# Designing a nanobody against ribosomal protein bS20

The target was bS20, a protein of the small ribosomal subunit, from Bacteria division WOR-3.

Target sequence: MLAKKSISSLKRERQNKRRRVRNRSRRAALKTALKRFQTVKSKAEAEKLLDDVQSTIDRSARHNIIHRNTARRLKSRIAREVAQLH

Starting nanobody (VHH), 124 residues: QVQLQESGGGLVQAGGSLRLSCAASGRTSTIQAMGWFRQAPGKEREFVAAVDLLGGGTYYADSVKGRFTISRDNAKNTVFLQMNSLKPEDTAVYYCAGSLDAEGPLKPEDVDYWGKGTQVTVSS

Backbone model:
Amino acid sequence: MLAKKSISSLKRERQNKRRRVRNRSRRAALKTALKRFQTVKSKAEAEKLLDDVQSTIDRSARHNIIHRNTARRLKSRIAREVAQLH
Amino acid sequence: QVQLQESGGGLVQAGGSLRLSCAASGRTSTIQAMGWFRQAPGKEREFVAAVDLLGGGTYYADSVKGRFTISRDNAKNTVFLQMNSLKPEDTAVYYCAGSLDAEGPLKPEDVDYWGKGTQVTVSS
């Protein structure tokens, strides 16, 4: 027989599981946007996606999927990469 | 189109050292973390170490803390794993891993790019 957990500990476990599911979905949305950006070959296509990708990065930072400083650096790197495309 | 290429594996006696390298090529601007996993025959692939490429934090599995050191070469998008005090249980195929969005200790499902793997064999 396993030791019985407290009622408050069981509530915390359920809340943590719900947060993990929601965060997994948000991380998947971020990955989808980044992968779309990585697959385009031309500057014109990358520029069309840039606003959407940057908005997704910002949303991910608002939901603590990534830190705000990470989001800022990532947006800067993506913008520089777009500027160097042909 | 990110490609990861490992090197530095081989055969070494217990107590010895090896240094693995992983070079990332292609469009790497979106990679947030790089690291290493390993898989021994008949076992699941397990996390070894990771470094946050944007913030610089490092993370290690408990089984390798104090013996392995992950580092990076900022100029070349290359990460290294210095493996000291090697034990026979460190024998495995070591895979370089890259993640677009994960930080900290990685799970296999967090990995977006895998290298081909390099064999490390530690003889007793």
């Amino acid at each position: 027989m396993l030791a019985k957990k407290s009622i408050s500990s069981l509530k915390r476990e359920r809340q943590n599981k719900r947060r993990r599911v929601r965060n997994r979905s948000r991380r998947a949305a971020l990955k989808t946007a980044l992968k779309r950006f990585q697959t385009v070959k031309s500057k014109a296509e990358a520029e069309k996606l840039l606003d959407d990708v940057q908005s997704t990065i910002d949303r991910s930072a608002r939901h603590n999927i990534i830190h705000r400083n990470t989001a800022r650096r990532l947006k800067s790197r993506i913008a520089r990469e777009v500027a160097q495309l042909h | 189109q990110v490609q990861l290429q490992e090197s530095g594996g081989g055969l070494v006696q217990a107590g010895g050292s090896l240094r693995l390298s992983c070079a990332a090529s292609g469009r790497t601007s979106t990679i947030q973390a790089m690291g290493w996993f390993r898989q021994a025959p008949g076992k699941e692939r397990e996390f070894v170490a990771a470094v946050d490429l944007l913030g610089g934090g490092t993370y290690y599995a408990d089984s390798v803390k104090g013996r392995f050191t992950i580092s990076r070469d900022n100029a070349k998008n290359t990460v290294f794993l210095q493996m000291n005090s090697l034990k026979p249980e460190d024998t495995a195929v070591y895979y370089c891993a890259g993640s677009l969005d994960a930080e900290g200790p990685l799970k296999p499902e967090d990995v977006d790019y895998w290298g081909k793997g390099t064999q490390v064999t530690v003889s007793s």

The site was mostly helical, mixing basic target residues (R27, K31, K35, R73, R77) and hydrophobic ones (L34, F37, L74, I78) with Q38, T70 and E81. All structures and outcomes were computed, and none was measured.

Numbering runs sequentially along each chain and follows no antibody scheme. Each variant was made from the best design so far, called the parent, and compared with it. The first parent was the starting nanobody, which had no reliable placement on the target.

## 1. Positions 32 and 55

The predicted verdict on Q to Y at position 32 (CDR1) with G to E at position 55 (CDR2) was little change in binding. Y32 rested against target I66 and T70, and E55 hydrogen-bonded to T70. These contacts brought no clear advantage, and neither replacement was kept.

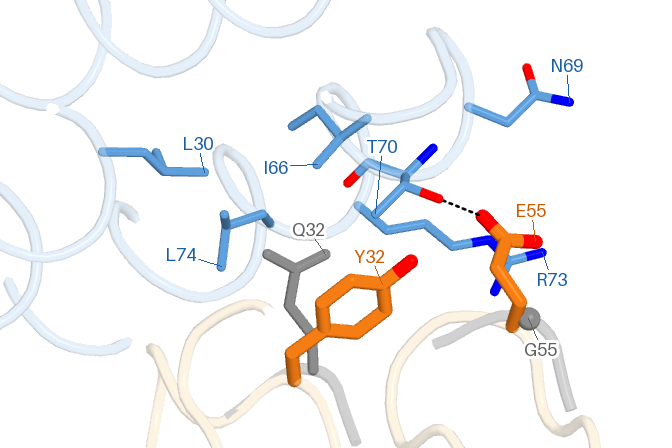
Q to Y at 32 and G to E at 55 near target I66 and T70, with old side chains gray, new ones orange and target residues blue. These views use one predicted model apiece and draw its polar contacts as dashes; the description keeps to bonds found in a majority of the models.

## 2. Position 54

With L to V at position 54 (CDR2), the modelled interaction was about the same. Neither form could be placed reliably, so the shorter side chain revealed little, and leucine stayed.

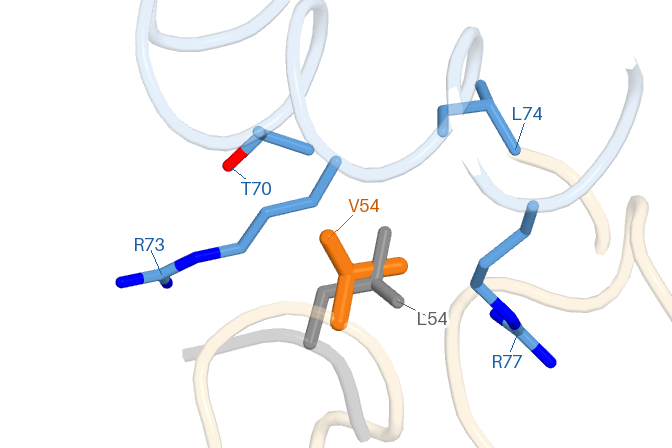
L to V at 54, with target R73, L74 and R77.

## 3. Position 101

The computed outcome for D to E at position 101 (CDR3) was a gain. The nanobody now took a defined position, with E101 forming a salt bridge to target K31. The extra methylene probably helped the carboxylate reach the lysine. This variant became the parent.

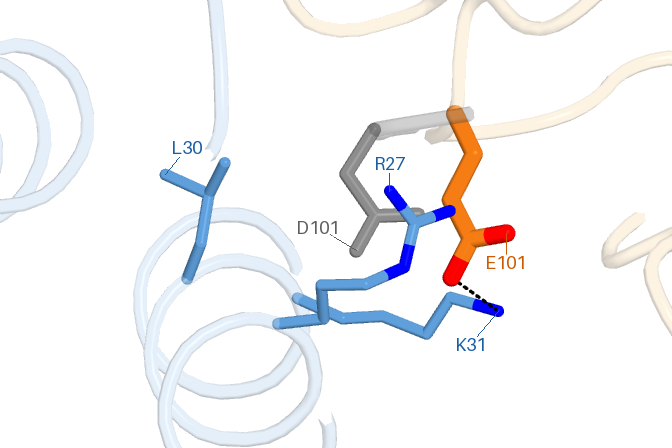
D to E at 101, with target R27, L30 and K31.

## 4. Position 29

After S to V at position 29 (CDR1), predicted binding went down. S29 had nestled against target R77, I78 and E81, hydrogen-bonding to E81 and, through its backbone, to R77. The valine variant had no dependable pose, perhaps because a branched side chain crowded this spot.

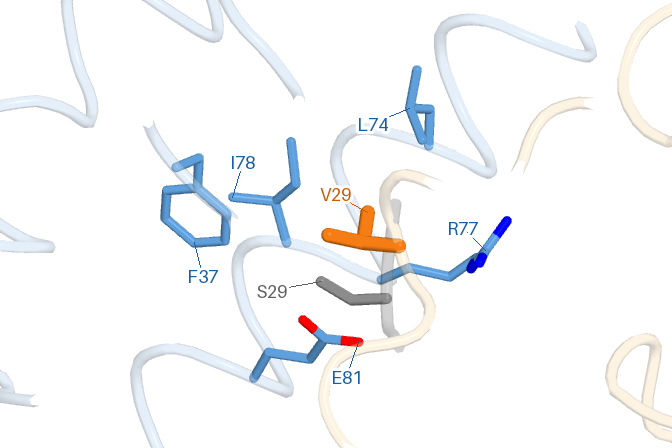
S to V at 29, with target R77, I78 and E81.

## 5. Positions 54 and 100

The variant with L to R at position 54 and L to N at position 100 (CDR3) was predicted to bind far worse. L54 had lain against target R73, L74 and R77, and L100 against K31, L34 and K35. Placement became uncertain. Charge repulsion at 54 or lost hydrophobic contact at 100 could each have been responsible.

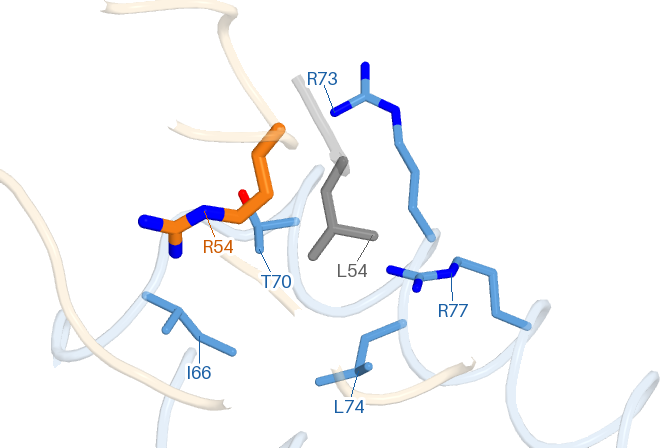
L to R at 54, with target R73, L74 and R77.

## 6. Positions 31, 54 and 103

In predicted binding, I to L at position 31 (CDR1), L to M at position 54 and E to D at position 103 (CDR3) were together neither a gain nor a loss. Binder L31 retained a backbone hydrogen bond to target R77, and M54 covered leucine's patch plus target T70. The shorter D103 lost the salt bridge to target R27. Backbone hydrogen bonds were gained and lost elsewhere, so the effects may have cancelled. The parent stayed.

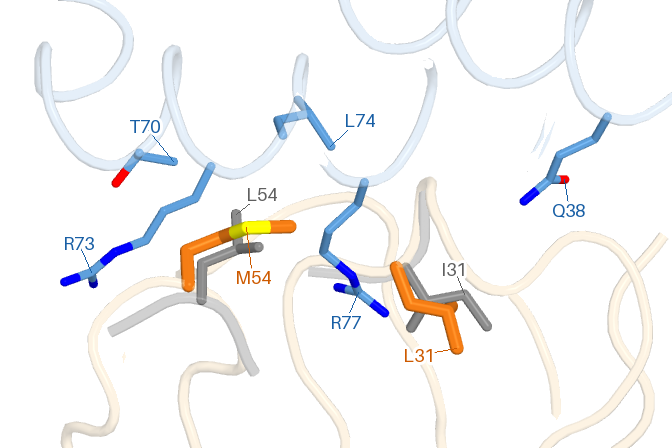
L to M at 54 and I to L at 31, with target T70, R73 and R77.

## 7. Position 29

The verdict on S to D at position 29 was much weaker predicted binding. No trustworthy pose emerged. In serine's place, a carboxylate would have sat beside target E81, where repulsion was likely.

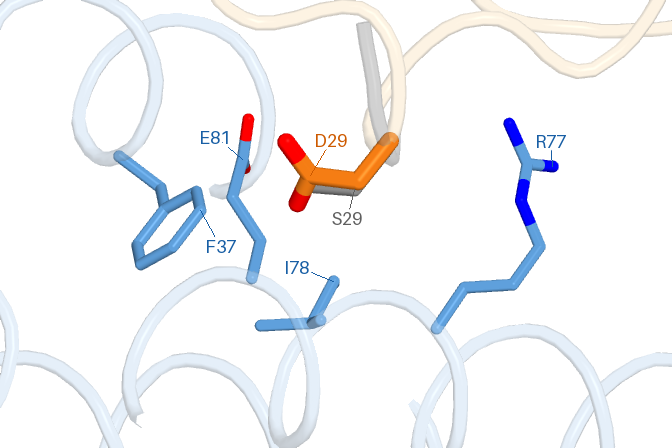
S to D at 29, overlaid on the parent's pose near target R77 and E81.

## 8. Position 27

R to Q at position 27 (CDR1) undermined the modelled interaction. The binder's arginine had stretched across target Q38, V40, E81 and L85 and hydrogen-bonded to the V40 backbone. Glutamine, shorter and neutral, probably could not span that surface, and the pose became uncertain.

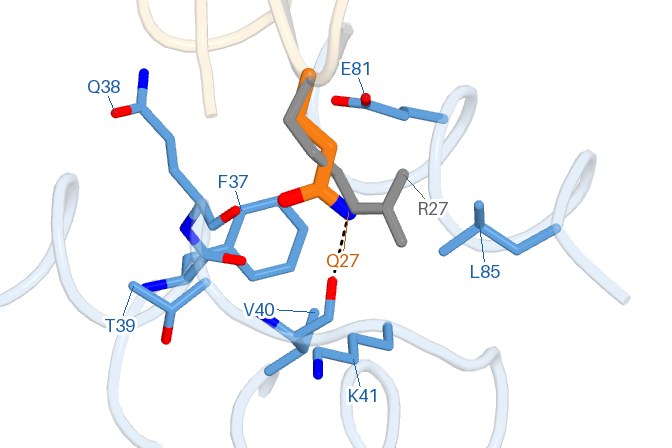
R to Q at 27, with target Q38, V40, E81 and L85.

## 9. Positions 27 and 112

The computed outcome for R to N at position 27 with D to Y at position 112 (CDR3) was a large loss. Besides removing the long arginine, this took away an acid that had formed salt bridges with target K31 and K35. The variant could not be placed reliably, and the two effects could not be separated.

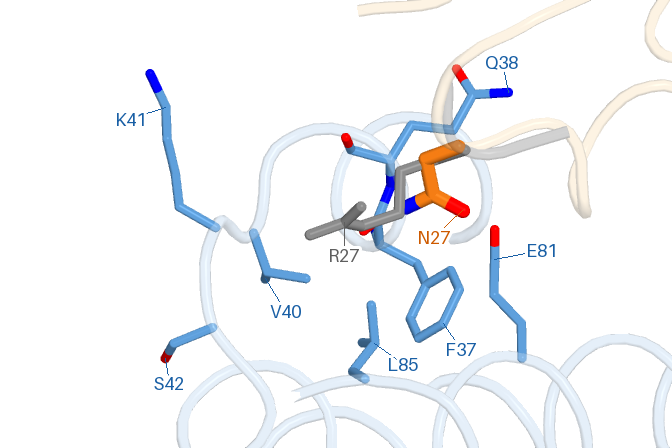
R to N at 27, overlaid on the parent's pose near target Q38, V40 and E81.

## 10. Position 29

With S to W at position 29, expected binding fell sharply. No settled pose remained. The indole ring was probably much too large for serine's space beside target R77, I78 and E81.

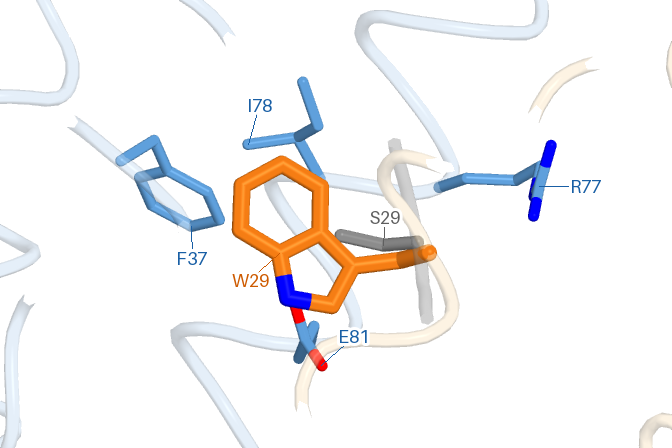
S to W at 29, overlaid on the parent's pose near target R77, I78 and E81.

## 11. Positions 29 and 103

The variant with S to A at position 29 and E to D at position 103 was predicted to be a far better binder. A29 still fitted against target R77, I78 and E81, with a backbone hydrogen bond to E81, while D103 gave up the salt bridge to target R27. Binder V2 gained contact with target Q38, and binder R27 gained a hydrogen bond to the target F37 backbone.

A small methyl group may have let CDR1 seat better, though neither replacement was tested alone. Both were carried forward.

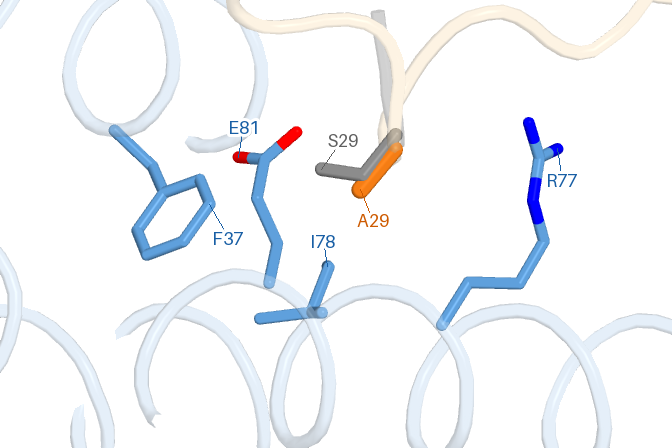
S to A at 29, with target F37, R77, I78 and E81.

## 12. Positions 29, 57 and 101

In predicted binding, A to S at position 29, G to S at position 57 (CDR2) and E to F at position 101 were a large step backward. S29 restored its hydrogen bonds, but binder T28 lost its backbone bond to target E81. S57 made no lasting contact. F101 touched more of the target, including R27, L30 and K31, yet removed a negative charge from a basic patch. The contacts did not single out a cause.

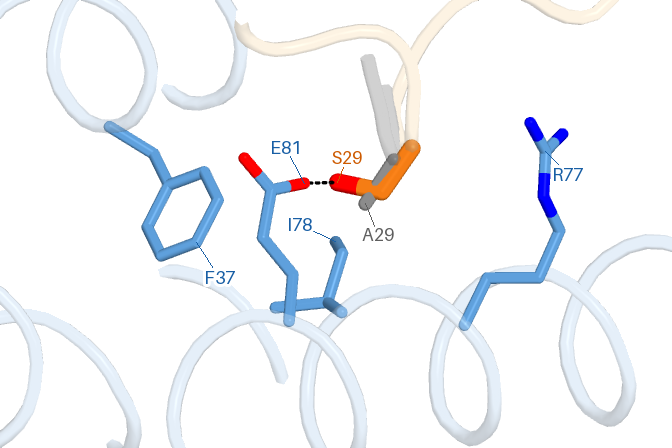
A to S at 29, with target R77, I78 and E81.

## 13. Position 27

The verdict on R to Q at position 27, now in the A29 parent, was far weaker predicted binding. Glutamine kept the hydrogen bond to the target V40 backbone but lost the one to F37, the salt bridge to E81 and the contact with L85. Both arginine's reach and its charge appeared to matter.

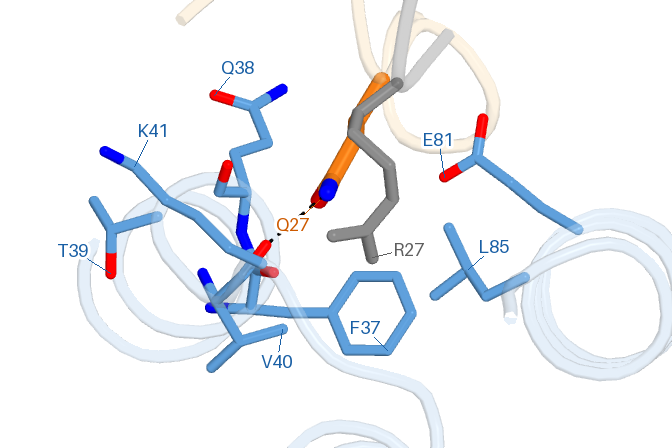
R to Q at 27, with target F37, V40, E81 and L85.

## 14. Position 54

L to S at position 54 weakened the modelled interaction. Serine kept the backbone hydrogen bond to target R73 and added a bond to R77, but no longer packed against R73, L74 or R77. The polar contact apparently did not repay the lost nonpolar surface.

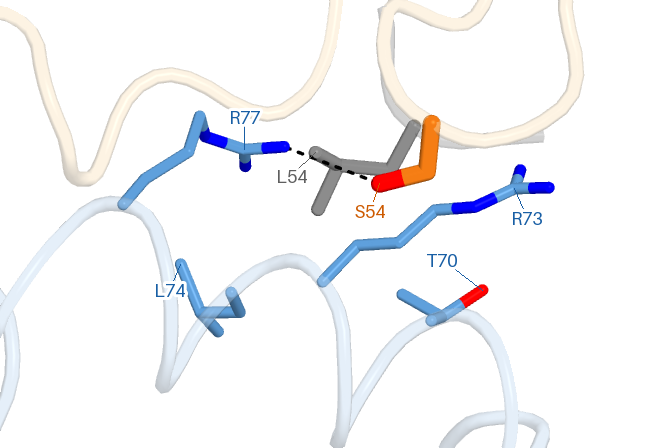
L to S at 54, with target T70, R73, L74 and R77.

## 15. Positions 28, 30 and 112

The computed outcome for T to D at position 28, T to H at position 30 (both CDR1) and D to E at position 112 was a heavy loss. T28 had made backbone hydrogen bonds to target R77 and E81, T30 had fitted against L34, F37 and I78, and D112 had paired with K31. Without a reliable pose, crowding by histidine and repulsion between D28 and target E81 remained guesses.

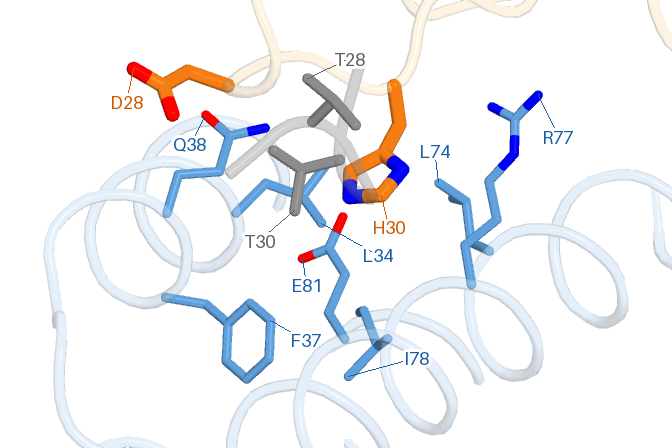
T to H at 30 and T to D at 28, with target L34, F37, I78 and E81.

## 16. Positions 29 and 54

After A to L at position 29 and L to W at position 54, predicted binding dropped steeply. The placement was uncertain. Leucine fitted the pattern of larger residues faring badly at 29, so tryptophan at 54 could not be judged separately.

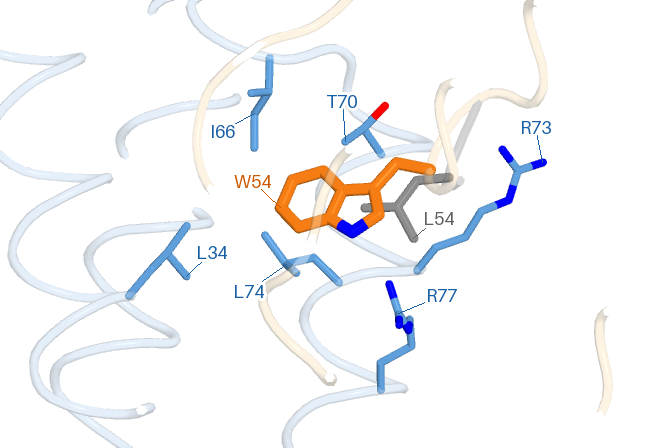
L to W at 54, overlaid on the parent's pose near target R73, L74 and R77.

## 17. Position 54

The variant with L to Y at position 54 was predicted to bind better than the parent. Tyrosine kept leucine's contacts with target T70, R73, L74 and R77. Binder framework residue N77 gained a hydrogen bond to target R77, which lost its bonds to the backbones of binder T28 and I31. A flat aromatic ring may have suited the flanking arginines better. Y54 was carried forward.

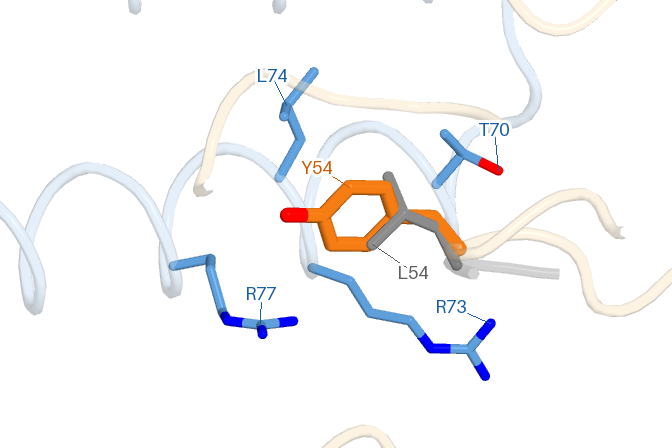
L to Y at 54, with target T70, R73, L74 and R77.

## 18. Positions 28 and 108

In modelled binding, T to I at position 28 with P to E at position 108 (CDR3) was a step backward. I28 kept the backbone hydrogen bond to target E81 and touched R77, while E108 had no persistent partner on the target. Binder R27 and T30 gained hydrogen bonds to target Q38, but R27 lost its packing against E81. These mixed changes gave no clear explanation.

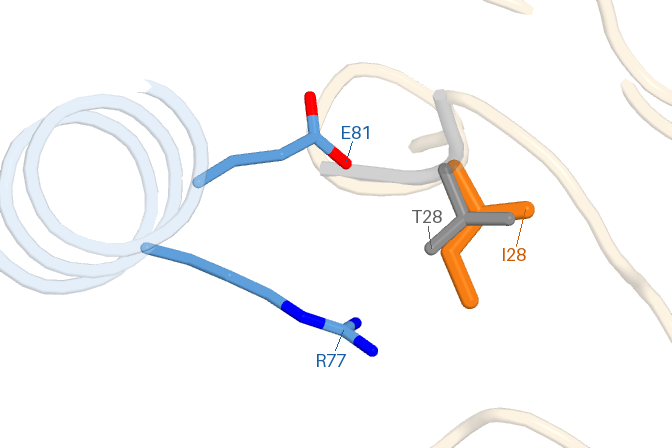
T to I at 28, with target R77 and E81.

## 19. Positions 28, 103 and 105

The verdict on T to I at position 28, D to R at position 103 and P to I at position 105 (CDR3) was improved predicted binding. The contacts did not explain it. I28 kept the same backbone bond to target E81, I105 made no stable contact, and R103 lay near target R27, a normally unfavorable pairing of like charges. All three replacements were kept.

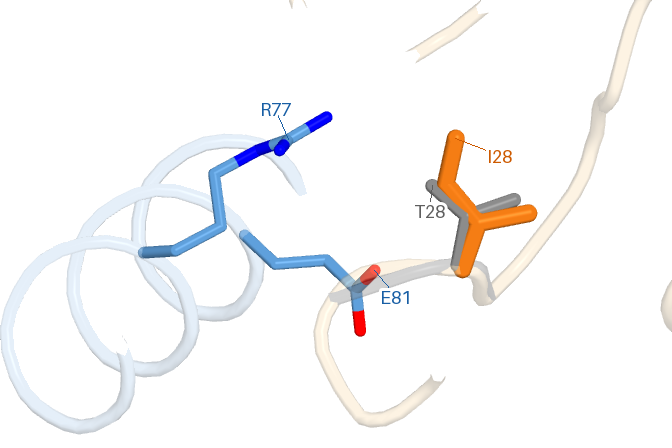
T to I at 28, with target R77 and E81.

## The final design

Variant 19 was the best overall, with a confidently modelled interface and far better predicted binding than the start. It carried the new residues I28, A29, Y54, E101, R103 and I105.

Final sequence: QVQLQESGGGLVQAGGSLRLSCAASGRIATIQAMGWFRQAPGKEREFVAAVDLYGGGTYYADSVKGRFTISRDNAKNTVFLQMNSLKPEDTAVYYCAGSLEARGILKPEDVDYWGKGTQVTVSS

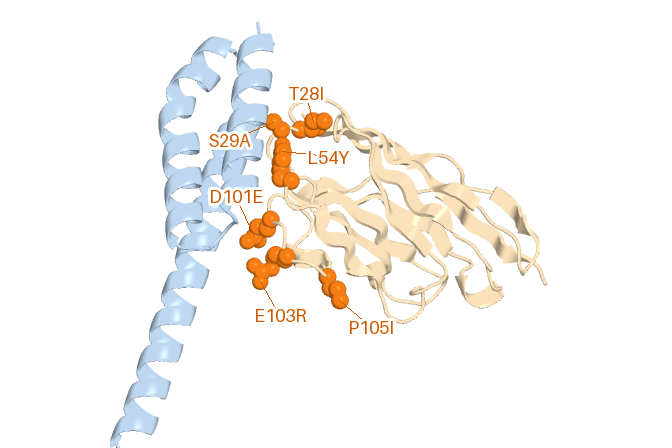
The final complex, with the target pale blue, the binder pale orange and side chains that differ from the start as orange spheres.

## What the predictions favored

CDR1 carried much of the interface. The predictions favored arginine at binder position 27, reaching the target F37 and V40 backbones and pairing with E81. They favored a very small residue at 29, alanine in the best design, against target R77, I78 and E81. Binder T30 covered the neighboring hydrophobic patch, though it was never varied alone.

In CDR2, they favored a sizeable hydrophobic or aromatic side chain at 54, with tyrosine the best tried. In CDR3, glutamate was preferred to aspartate at 101, and L100, E101 and D112 all met target K31. Binder V2 and Y113 contacted target Q38, while a salt bridge from position 103 was dispensable.

The predictions argued against bulk, branching or negative charge at 29, a shorter neutral residue at 27, and a small polar residue at 54. Positive charge at 54 and the loss of L100 or the acids at 101 and 112 also looked risky, but were tested only alongside other replacements.